Mutating a nanobody against a DUF4180 domain-containing protein

The target is a DUF4180 domain-containing protein from Bacteroidota.

Target sequence: MEFIEHKTKNGLVVEVKTDLVLKELQDFIDILGNAYYLGANGIVVQSQDLHNDFFELKTKLAGEILQKFSNYRQKLAIIGNYDNIESKSLNDFIRESNKFGNILFVSCLEDAFVSLQ

Starting nanobody, numbered sequentially rather than by an antibody scheme: QVQLVESGGGLVQAGGSLRLSCAASRRTSDFAYMAWFRQAPGKEREFVAKINVILNTATYGDSVKGRFTISRDKGKNTVYLQMDSLKPEDTAVYYCAASKEFSTGNIPSEYDYWGQGTQVTVSS

Structure prediction before any mutation:
Amino acid sequence: MEFIEHKTKNGLVVEVKTDLVLKELQDFIDILGNAYYLGANGIVVQSQDLHNDFFELKTKLAGEILQKFSNYRQKLAIIGNYDNIESKSLNDFIRESNKFGNILFVSCLEDAFVSLQ
Amino acid sequence: QVQLVESGGGLVQAGGSLRLSCAASRRTSDFAYMAWFRQAPGKEREFVAKINVILNTATYGDSVKGRFTISRDKGKNTVYLQMDSLKPEDTAVYYCAASKEFSTGNIPSEYDYWGQGTQVTVSS
Repeated sequence: MEFIEHKTKNGLVVEVKTDLVLKELQDFIDILGNAYYLGANGIVVQSQDLHNDFFELKTKLAGEILQKFSNYRQKLAIIGNYDNIESKSLNDFIRESNKFGNILFVSCLEDAFVSLQ
Repeated sequence: QVQLVESGGGLVQAGGSLRLSCAASRRTSDFAYMAWFRQAPGKEREFVAKINVILNTATYGDSVKGRFTISRDKGKNTVYLQMDSLKPEDTAVYYCAASKEFSTGNIPSEYDYWGQGTQVTVSS
């Protein structure tokens, strides 16, 4: 797992590069710890690096991760394509999270930098 | 036990179309990715397309981009490959595959379950 640092107007953003699937809460706790050590003001991951359990809301994984990022006062941007989701509950979760949550669903790295302000 | 069964293969003239189906014995939402691979005689299995079963996002091999479309049927345990503008080079056995875990390399070893294959033959 590698952490790429991006200096932005609003501070340091850390991009996570990994060949491993991010599949459980502990993986995100580890990311939070590394981001804290680096002094990050935001964290970026790719949606293809997440286990589908994150997007399956009945597992409650996304909710647990959201709570951890809130407790650490840290934001996460997840880069992906969200245009073709059929689940209404997942679409609603993404919409609400983008308005008020610490997890942001964006389409590219540039949008992540804007949204993580 | 997971079973994947392909259908829809056959003989078609160049420029024509075929639609392959892959029926799964379990809900496709039990997987992370479903994919199509193909193998021509004497060649290695080649990645064709994959779909994330929750996000419905697709990735294609370079040789089929713009001509093939992978899709998943709502509420059914089925994945499709719509193959348009077929060329003789598309002649191969087409395999359906599925993975429970993350799959990023577009290589056969990252898939846990395989169908028996369906033959597609494109004549000139």

All structures and binding effects here are computed, and none has been tested by experiment.

1. In the binder's CDR1, A32 rests against target N52 and hydrogen-bonds to it through the backbone. What does A32V do? Prediction: The candidate ranks worse than the starting design, which remains the reference. The model cannot place it reliably, so contacts offer no explanation.

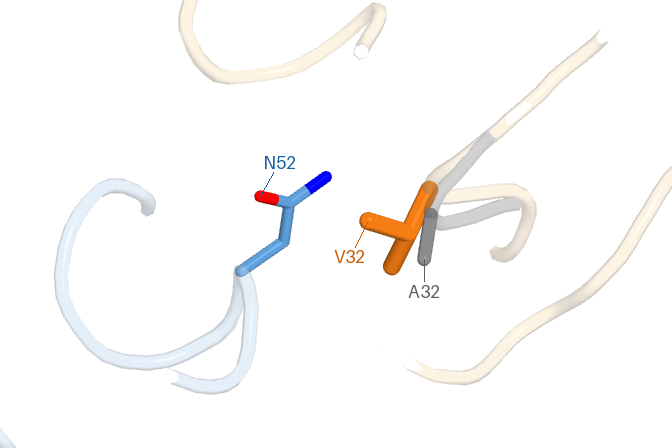
A32V overlaid on the earlier pose near target N52, with the old side chain gray, the new one orange and the target blue. Only one of the repeated predictions is pictured each time, with dashes for its possible hydrogen bonds; the text goes by what most predictions agree on, which may be fewer bonds.

2. The binder's own N52, in CDR2, hydrogen-bonds to target N52. How does N52R fare? Prediction: Predicted affinity is far higher, and this becomes the reference. Arginine keeps that bond, adds hydrogen bonds to the backbone of target S47 and L50, and lies against target F55. Its reach and multiple donors probably outweigh the loss of binder A32's backbone bond.

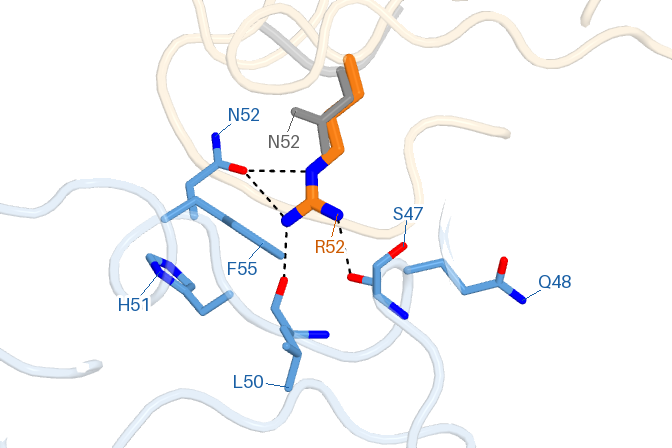
N52R with target S47, L50, N52 and F55.

3. Alongside binder R52's network, I54 touches target F55 and E56, N56 bonds to target N84's backbone, and F102 in CDR3 meets target V21, L50, H51 and N52. What follows from R52Y/I54Y/N56D/F102T? Prediction: By the model, binding is far less likely. No dependable complex emerges, and no single mutation can be blamed.

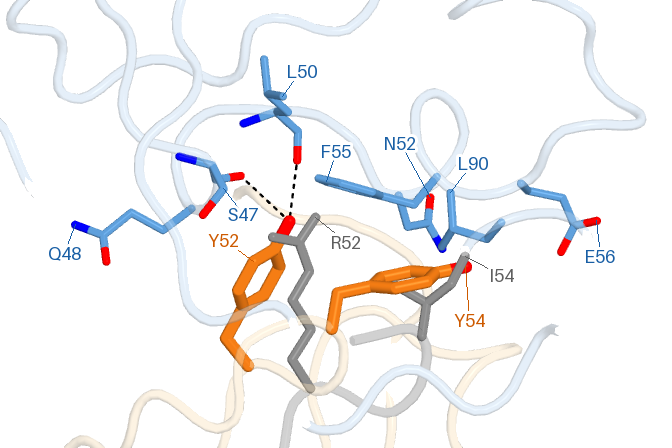
R52Y and I54Y with target S47, N52, F55 and E56.

4. Binder A32 grazes target N52, Y33 has no steady partner, T57 meets target N81, and F102 covers the patch around target V21. What about A32S/Y33A/T57S/F102Y? Prediction: The modelled interaction gets stronger, and all four mutations enter the reference. S32 hydrogen-bonds to target N52, while Y102 contacts target V21, Q48, H51 and N52 and bonds to Q48's backbone. A33 stays unengaged and S57 only brushes target N81. The hydroxyls added at 32 and 102 may help, but neither is tested alone.

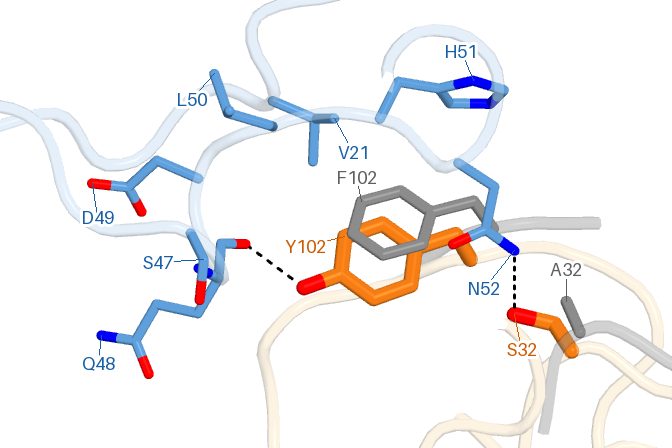
A32S and F102Y with target V21, Q48, H51 and N52.

5. Neither G105 nor S109 in the binder's CDR3 touches the target consistently. Does G105R/S109E matter? Prediction: The candidate ranks better and becomes the reference. The new charged residues make no lasting target contact either, so the interface does not explain the gain.

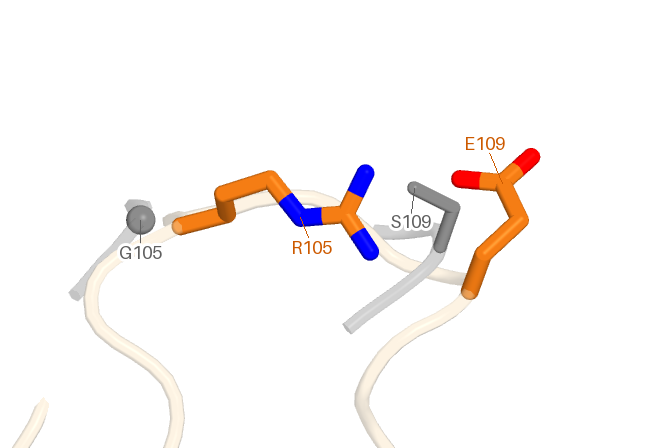
G105R and S109E, with no target residue close enough to draw.

6. Binder I54 sits against target N52, F55 and E56, and binder L55 against target F55 and I85. What does I54Y/L55D do? Prediction: It is expected to reduce affinity greatly. The binding geometry is uncertain. A charge beside nonpolar target residues could be costly, though the tyrosine may also contribute.

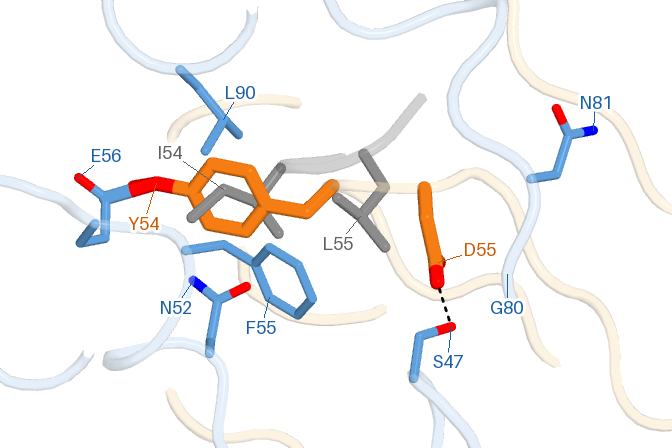
I54Y and L55D with target N52, F55 and E56.

7. Binder R52 bonds to target N52 and the backbone of S47 and L50, and touches F55. How does R52W compare? Prediction: The modelled interaction gets much weaker. Tryptophan contacts target S47, Q48 and F55 and still bonds to N52, while binder S57 and T104 gain contacts. The backbone bonds vanish, however, suggesting that they matter more than added bulk.

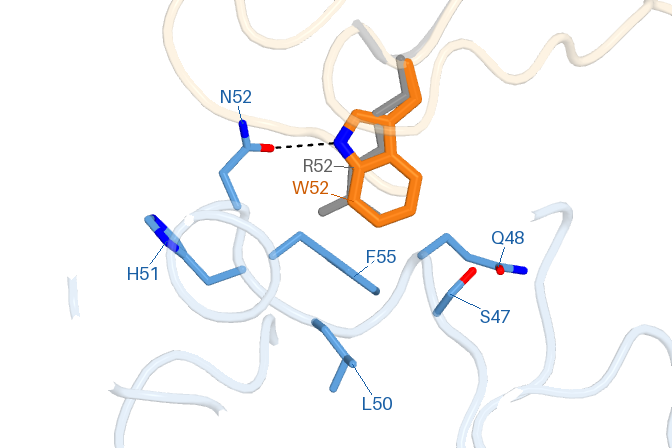
R52W with target S47, Q48, L50, N52 and F55.

8. Binder S57 skims target N81, and T104 in CDR3 skims target D19, V21, Q48 and D49. What comes of S57Y/T104Y? Prediction: The pair ranks far worse. Y57 meets target N81, and Y104 meets target V21 and H51 and bonds to N52's backbone. Yet binder S32 loses its bond and I54 its packing with target N52, and Y102 leaves target V21. The new rings may displace useful neighbours.

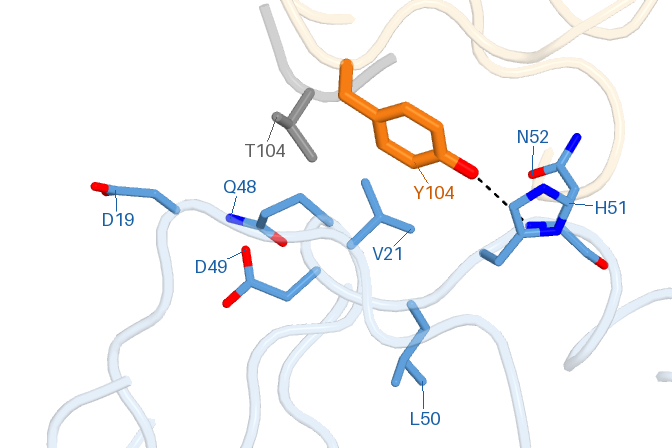
T104Y with target V21, H51 and N52.

9. Binder I54 contacts target N52, F55 and E56, while Y102 contacts target V21, Q48 and N52 and bonds to Q48's backbone. What about I54S/Y102T? Prediction: Predicted affinity is much lower. S54 hydrogen-bonds to target E56, but T102 hardly reaches its patch. Binder S32 trades its bond to target N52 for simple contact, and T104 gains target D49. The smaller side chains probably give up too much packing.

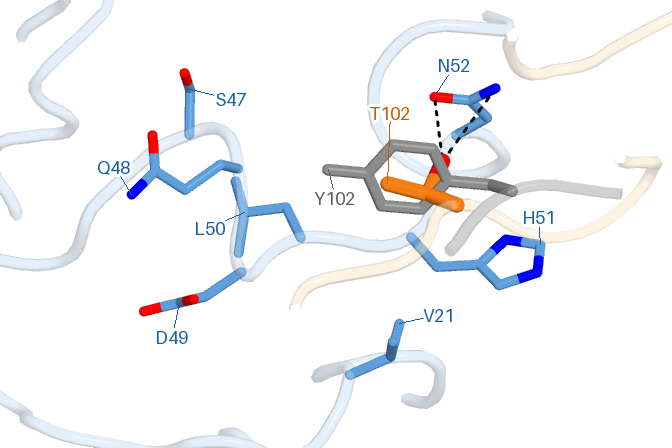
Y102T with target V21, Q48 and N52.

10. Binder T104 makes only glancing contact with target D19, V21, Q48 and D49. What does T104I change? Prediction: The ranking is about the same, and the reference keeps threonine. Isoleucine settles against target V21 and D49, apparently to little benefit.

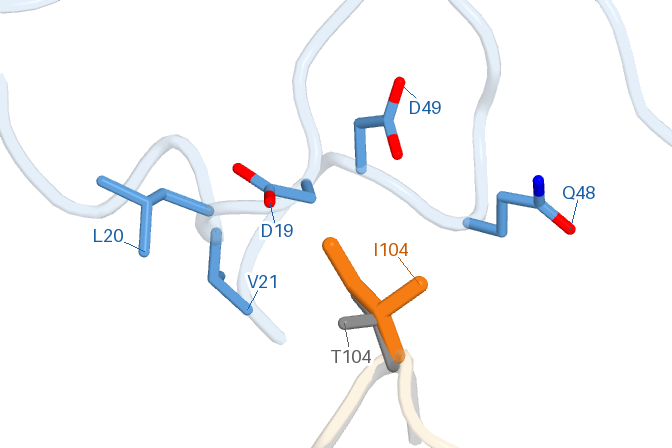
T104I with target D19, V21, Q48 and D49.

11. Binder R52 bonds to target S47, L50 and N52, L55 touches target F55 and I85, N56 bonds to target N84, and T104 is loosely engaged. How does R52T/L55T/N56K/T104S fare? Prediction: The model finds it far less likely to bind. Its placement is unreliable. Threonine is probably too short for arginine's bonds, but the other mutations cloud the cause.

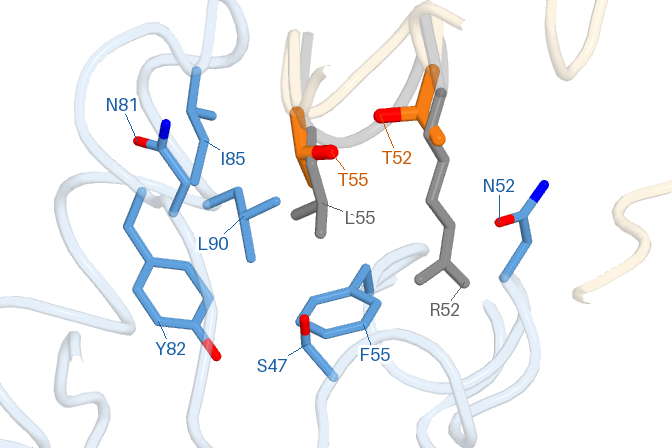
R52T and L55T overlaid on the earlier pose, with target S47, N52, F55 and I85.

12. Binder L55 lies against target F55 and I85, and Y102 against target V21, Q48 and N52. What follows from L55W/Y102S? Prediction: A large drop in affinity is expected. The model settles on no trustworthy arrangement, so crowding at binder position 55 and lost ring contact at 102 are only possibilities.

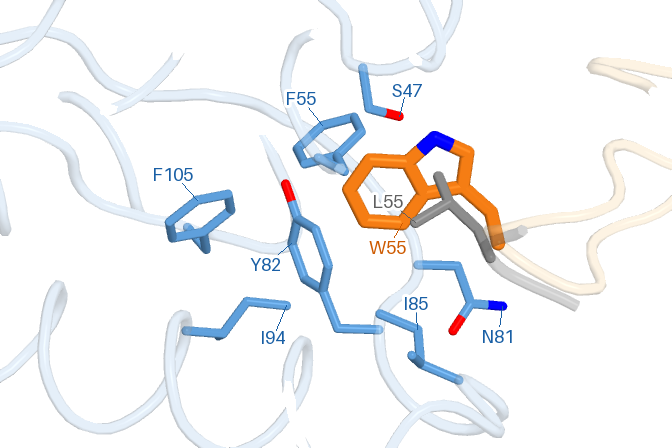
L55W with target F55, Y82 and I85.

13. Binder Y102 touches target V21, Q48 and N52 and bonds to Q48's backbone. What does Y102N do alone? Prediction: Predicted affinity is lower. Asparagine bonds to target L50's backbone instead, and binder T104 gains contacts with target V21 and D49 and a bond to D19's backbone. These seem not to make up for the aromatic ring.

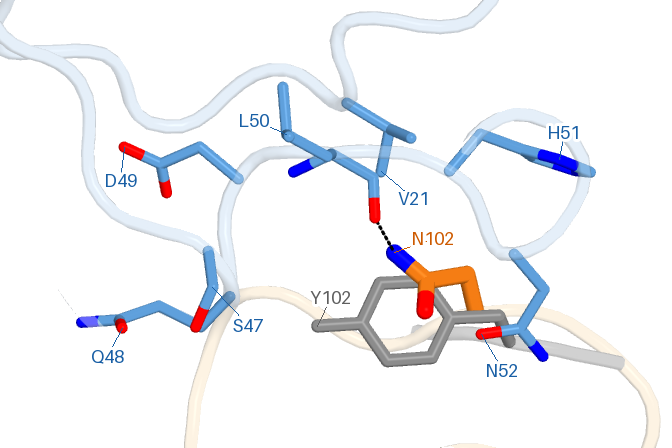
Y102N with target V21, Q48, L50 and N52.

14. Binder I54 and L55 both touch target F55, with L55 also reaching target I85. How does I54M/L55Y compare? Prediction: It ranks far worse. With no well-defined complex, the reason is unclear, although side-chain shape may matter here as well as hydrophobicity.

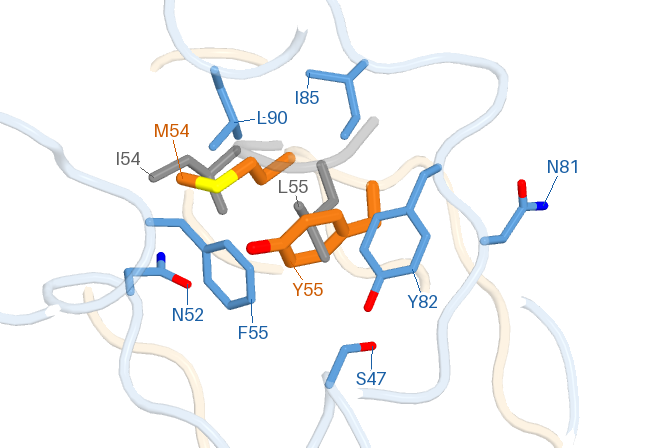
I54M and L55Y with target N52, F55 and I85.

15. Binder S32 hydrogen-bonds to target N52, and I54 contacts target N52, F55 and E56. What comes of S32R/I54T? Prediction: The modelled interaction weakens sharply. R32 touches target N52 and forms a salt bridge with E56, while T54 bonds to target N52 and touches F55. Binder Y102 loses target V21 and its bond to Q48, so the local gains may come at the expense of CDR3's fit.

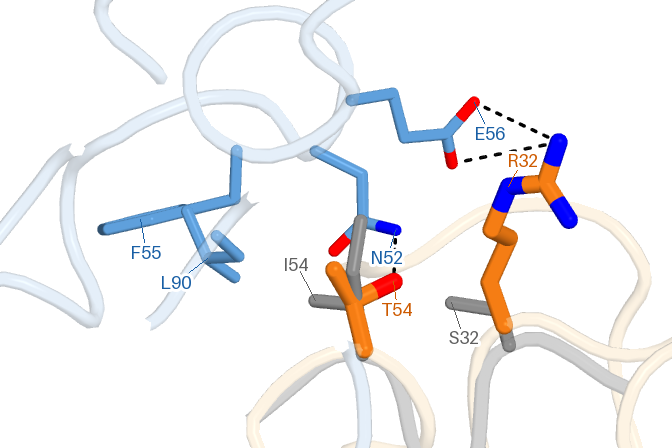
S32R and I54T with target N52, F55 and E56.

16. Binder N56 rests against target N84 and hydrogen-bonds to its backbone. What does N56R do? Prediction: Predicted affinity is far lower. Arginine contacts target N84 and forms a salt bridge with E86, and binder T104 gains a bond to target D19's backbone. The bond to target N84 is gone, and the charge pair appears to be a poor substitute.

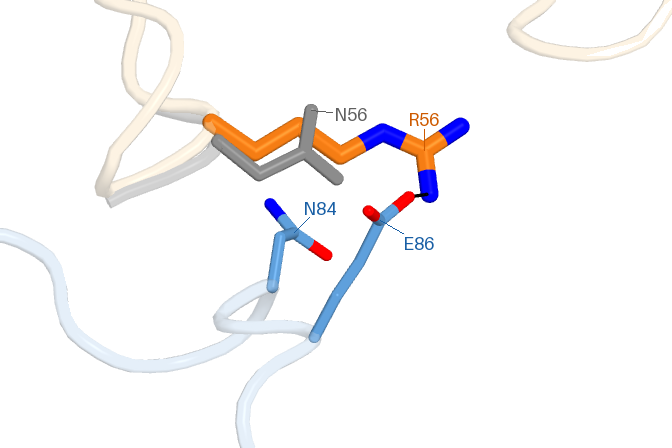
N56R with target N84 and E86.

17. Binder N56 bonds to target N84, and S57 lightly touches target N81. What about N56I/S57A? Prediction: By the model, this candidate is less likely to bind. I56 contacts target N84 and E86, and A57 still brushes target N81. Isoleucine's side chain cannot hydrogen-bond, which again points to the lost backbone bond, though S57A may contribute.

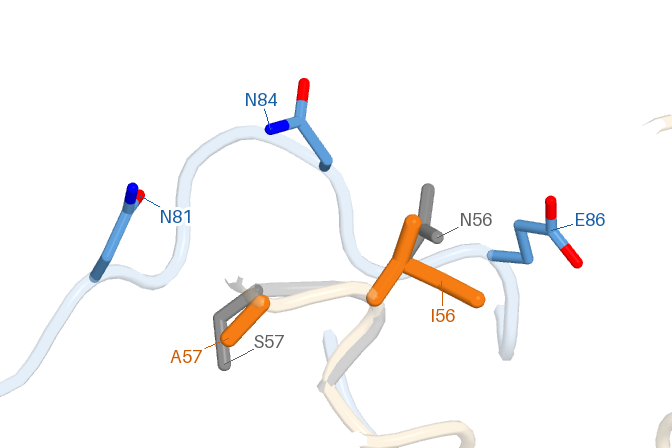
N56I and S57A with target N81, N84 and E86.

18. Binder R52 bonds to target S47, L50 and N52, L55 meets target F55 and I85, Y102 bonds to target Q48, and T104 grazes the surface nearby. How does R52K/L55Y/Y102W/T104Y fare? Prediction: It ranks far worse than the reference. Its position on the target is too uncertain for contacts to show why.

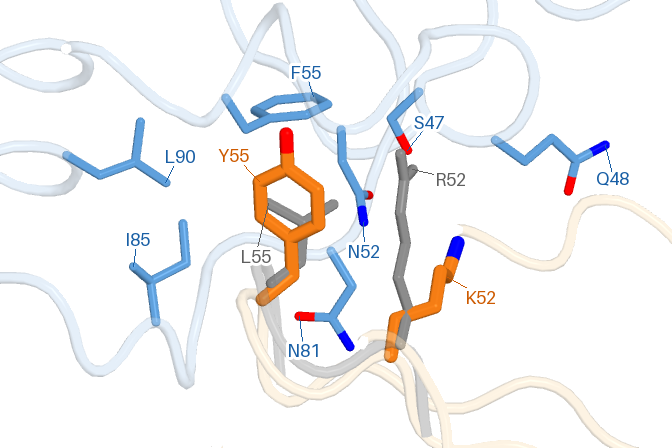
R52K and L55Y overlaid on the earlier pose, with target S47, N52, F55 and I85.

The best design is candidate 5, carrying A32S/Y33A/N52R/T57S/F102Y/G105R/S109E. It ranks far better than the start, and its interface is modelled with confidence.

Final sequence: QVQLVESGGGLVQAGGSLRLSCAASRRTSDFSAMAWFRQAPGKEREFVAKIRVILNSATYGDSVKGRFTISRDKGKNTVYLQMDSLKPEDTAVYYCAASKEYSTRNIPEEYDYWGQGTQVTVSS

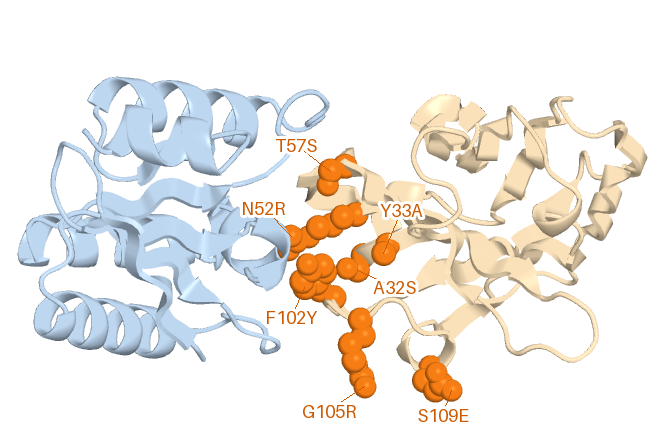
The final complex, with the target pale blue, the binder pale orange and the mutated side chains as orange spheres.

The predictions favor a binder that hydrogen-bonds to the target's backbone while covering nearby nonpolar side chains. Arginine at binder position 52 has the clearest support, reaching target S47, L50, N52 and F55. Asparagine at 56 suits target N84's backbone, and tyrosine at 102 combines a bond to target Q48's backbone with contact on V21. Aliphatic I54 and L55 cover target F55 and I85, and small, polar S32 bonds to target N52, though evidence for these three comes from combined mutations. In the binder's framework, R72 forms a salt bridge with target E86, which K74 also touches. Binder R105 and E109 are favored as a pair, for reasons the contacts leave open.

The predictions disfavor replacing binder R52 or N56, shrinking Y102, and combinations that put polar or aromatic residues at binder positions 54 and 55 or tyrosines at both 57 and 104. New salt bridges and extra packing are not expected to pay when they cost the established hydrogen bonds.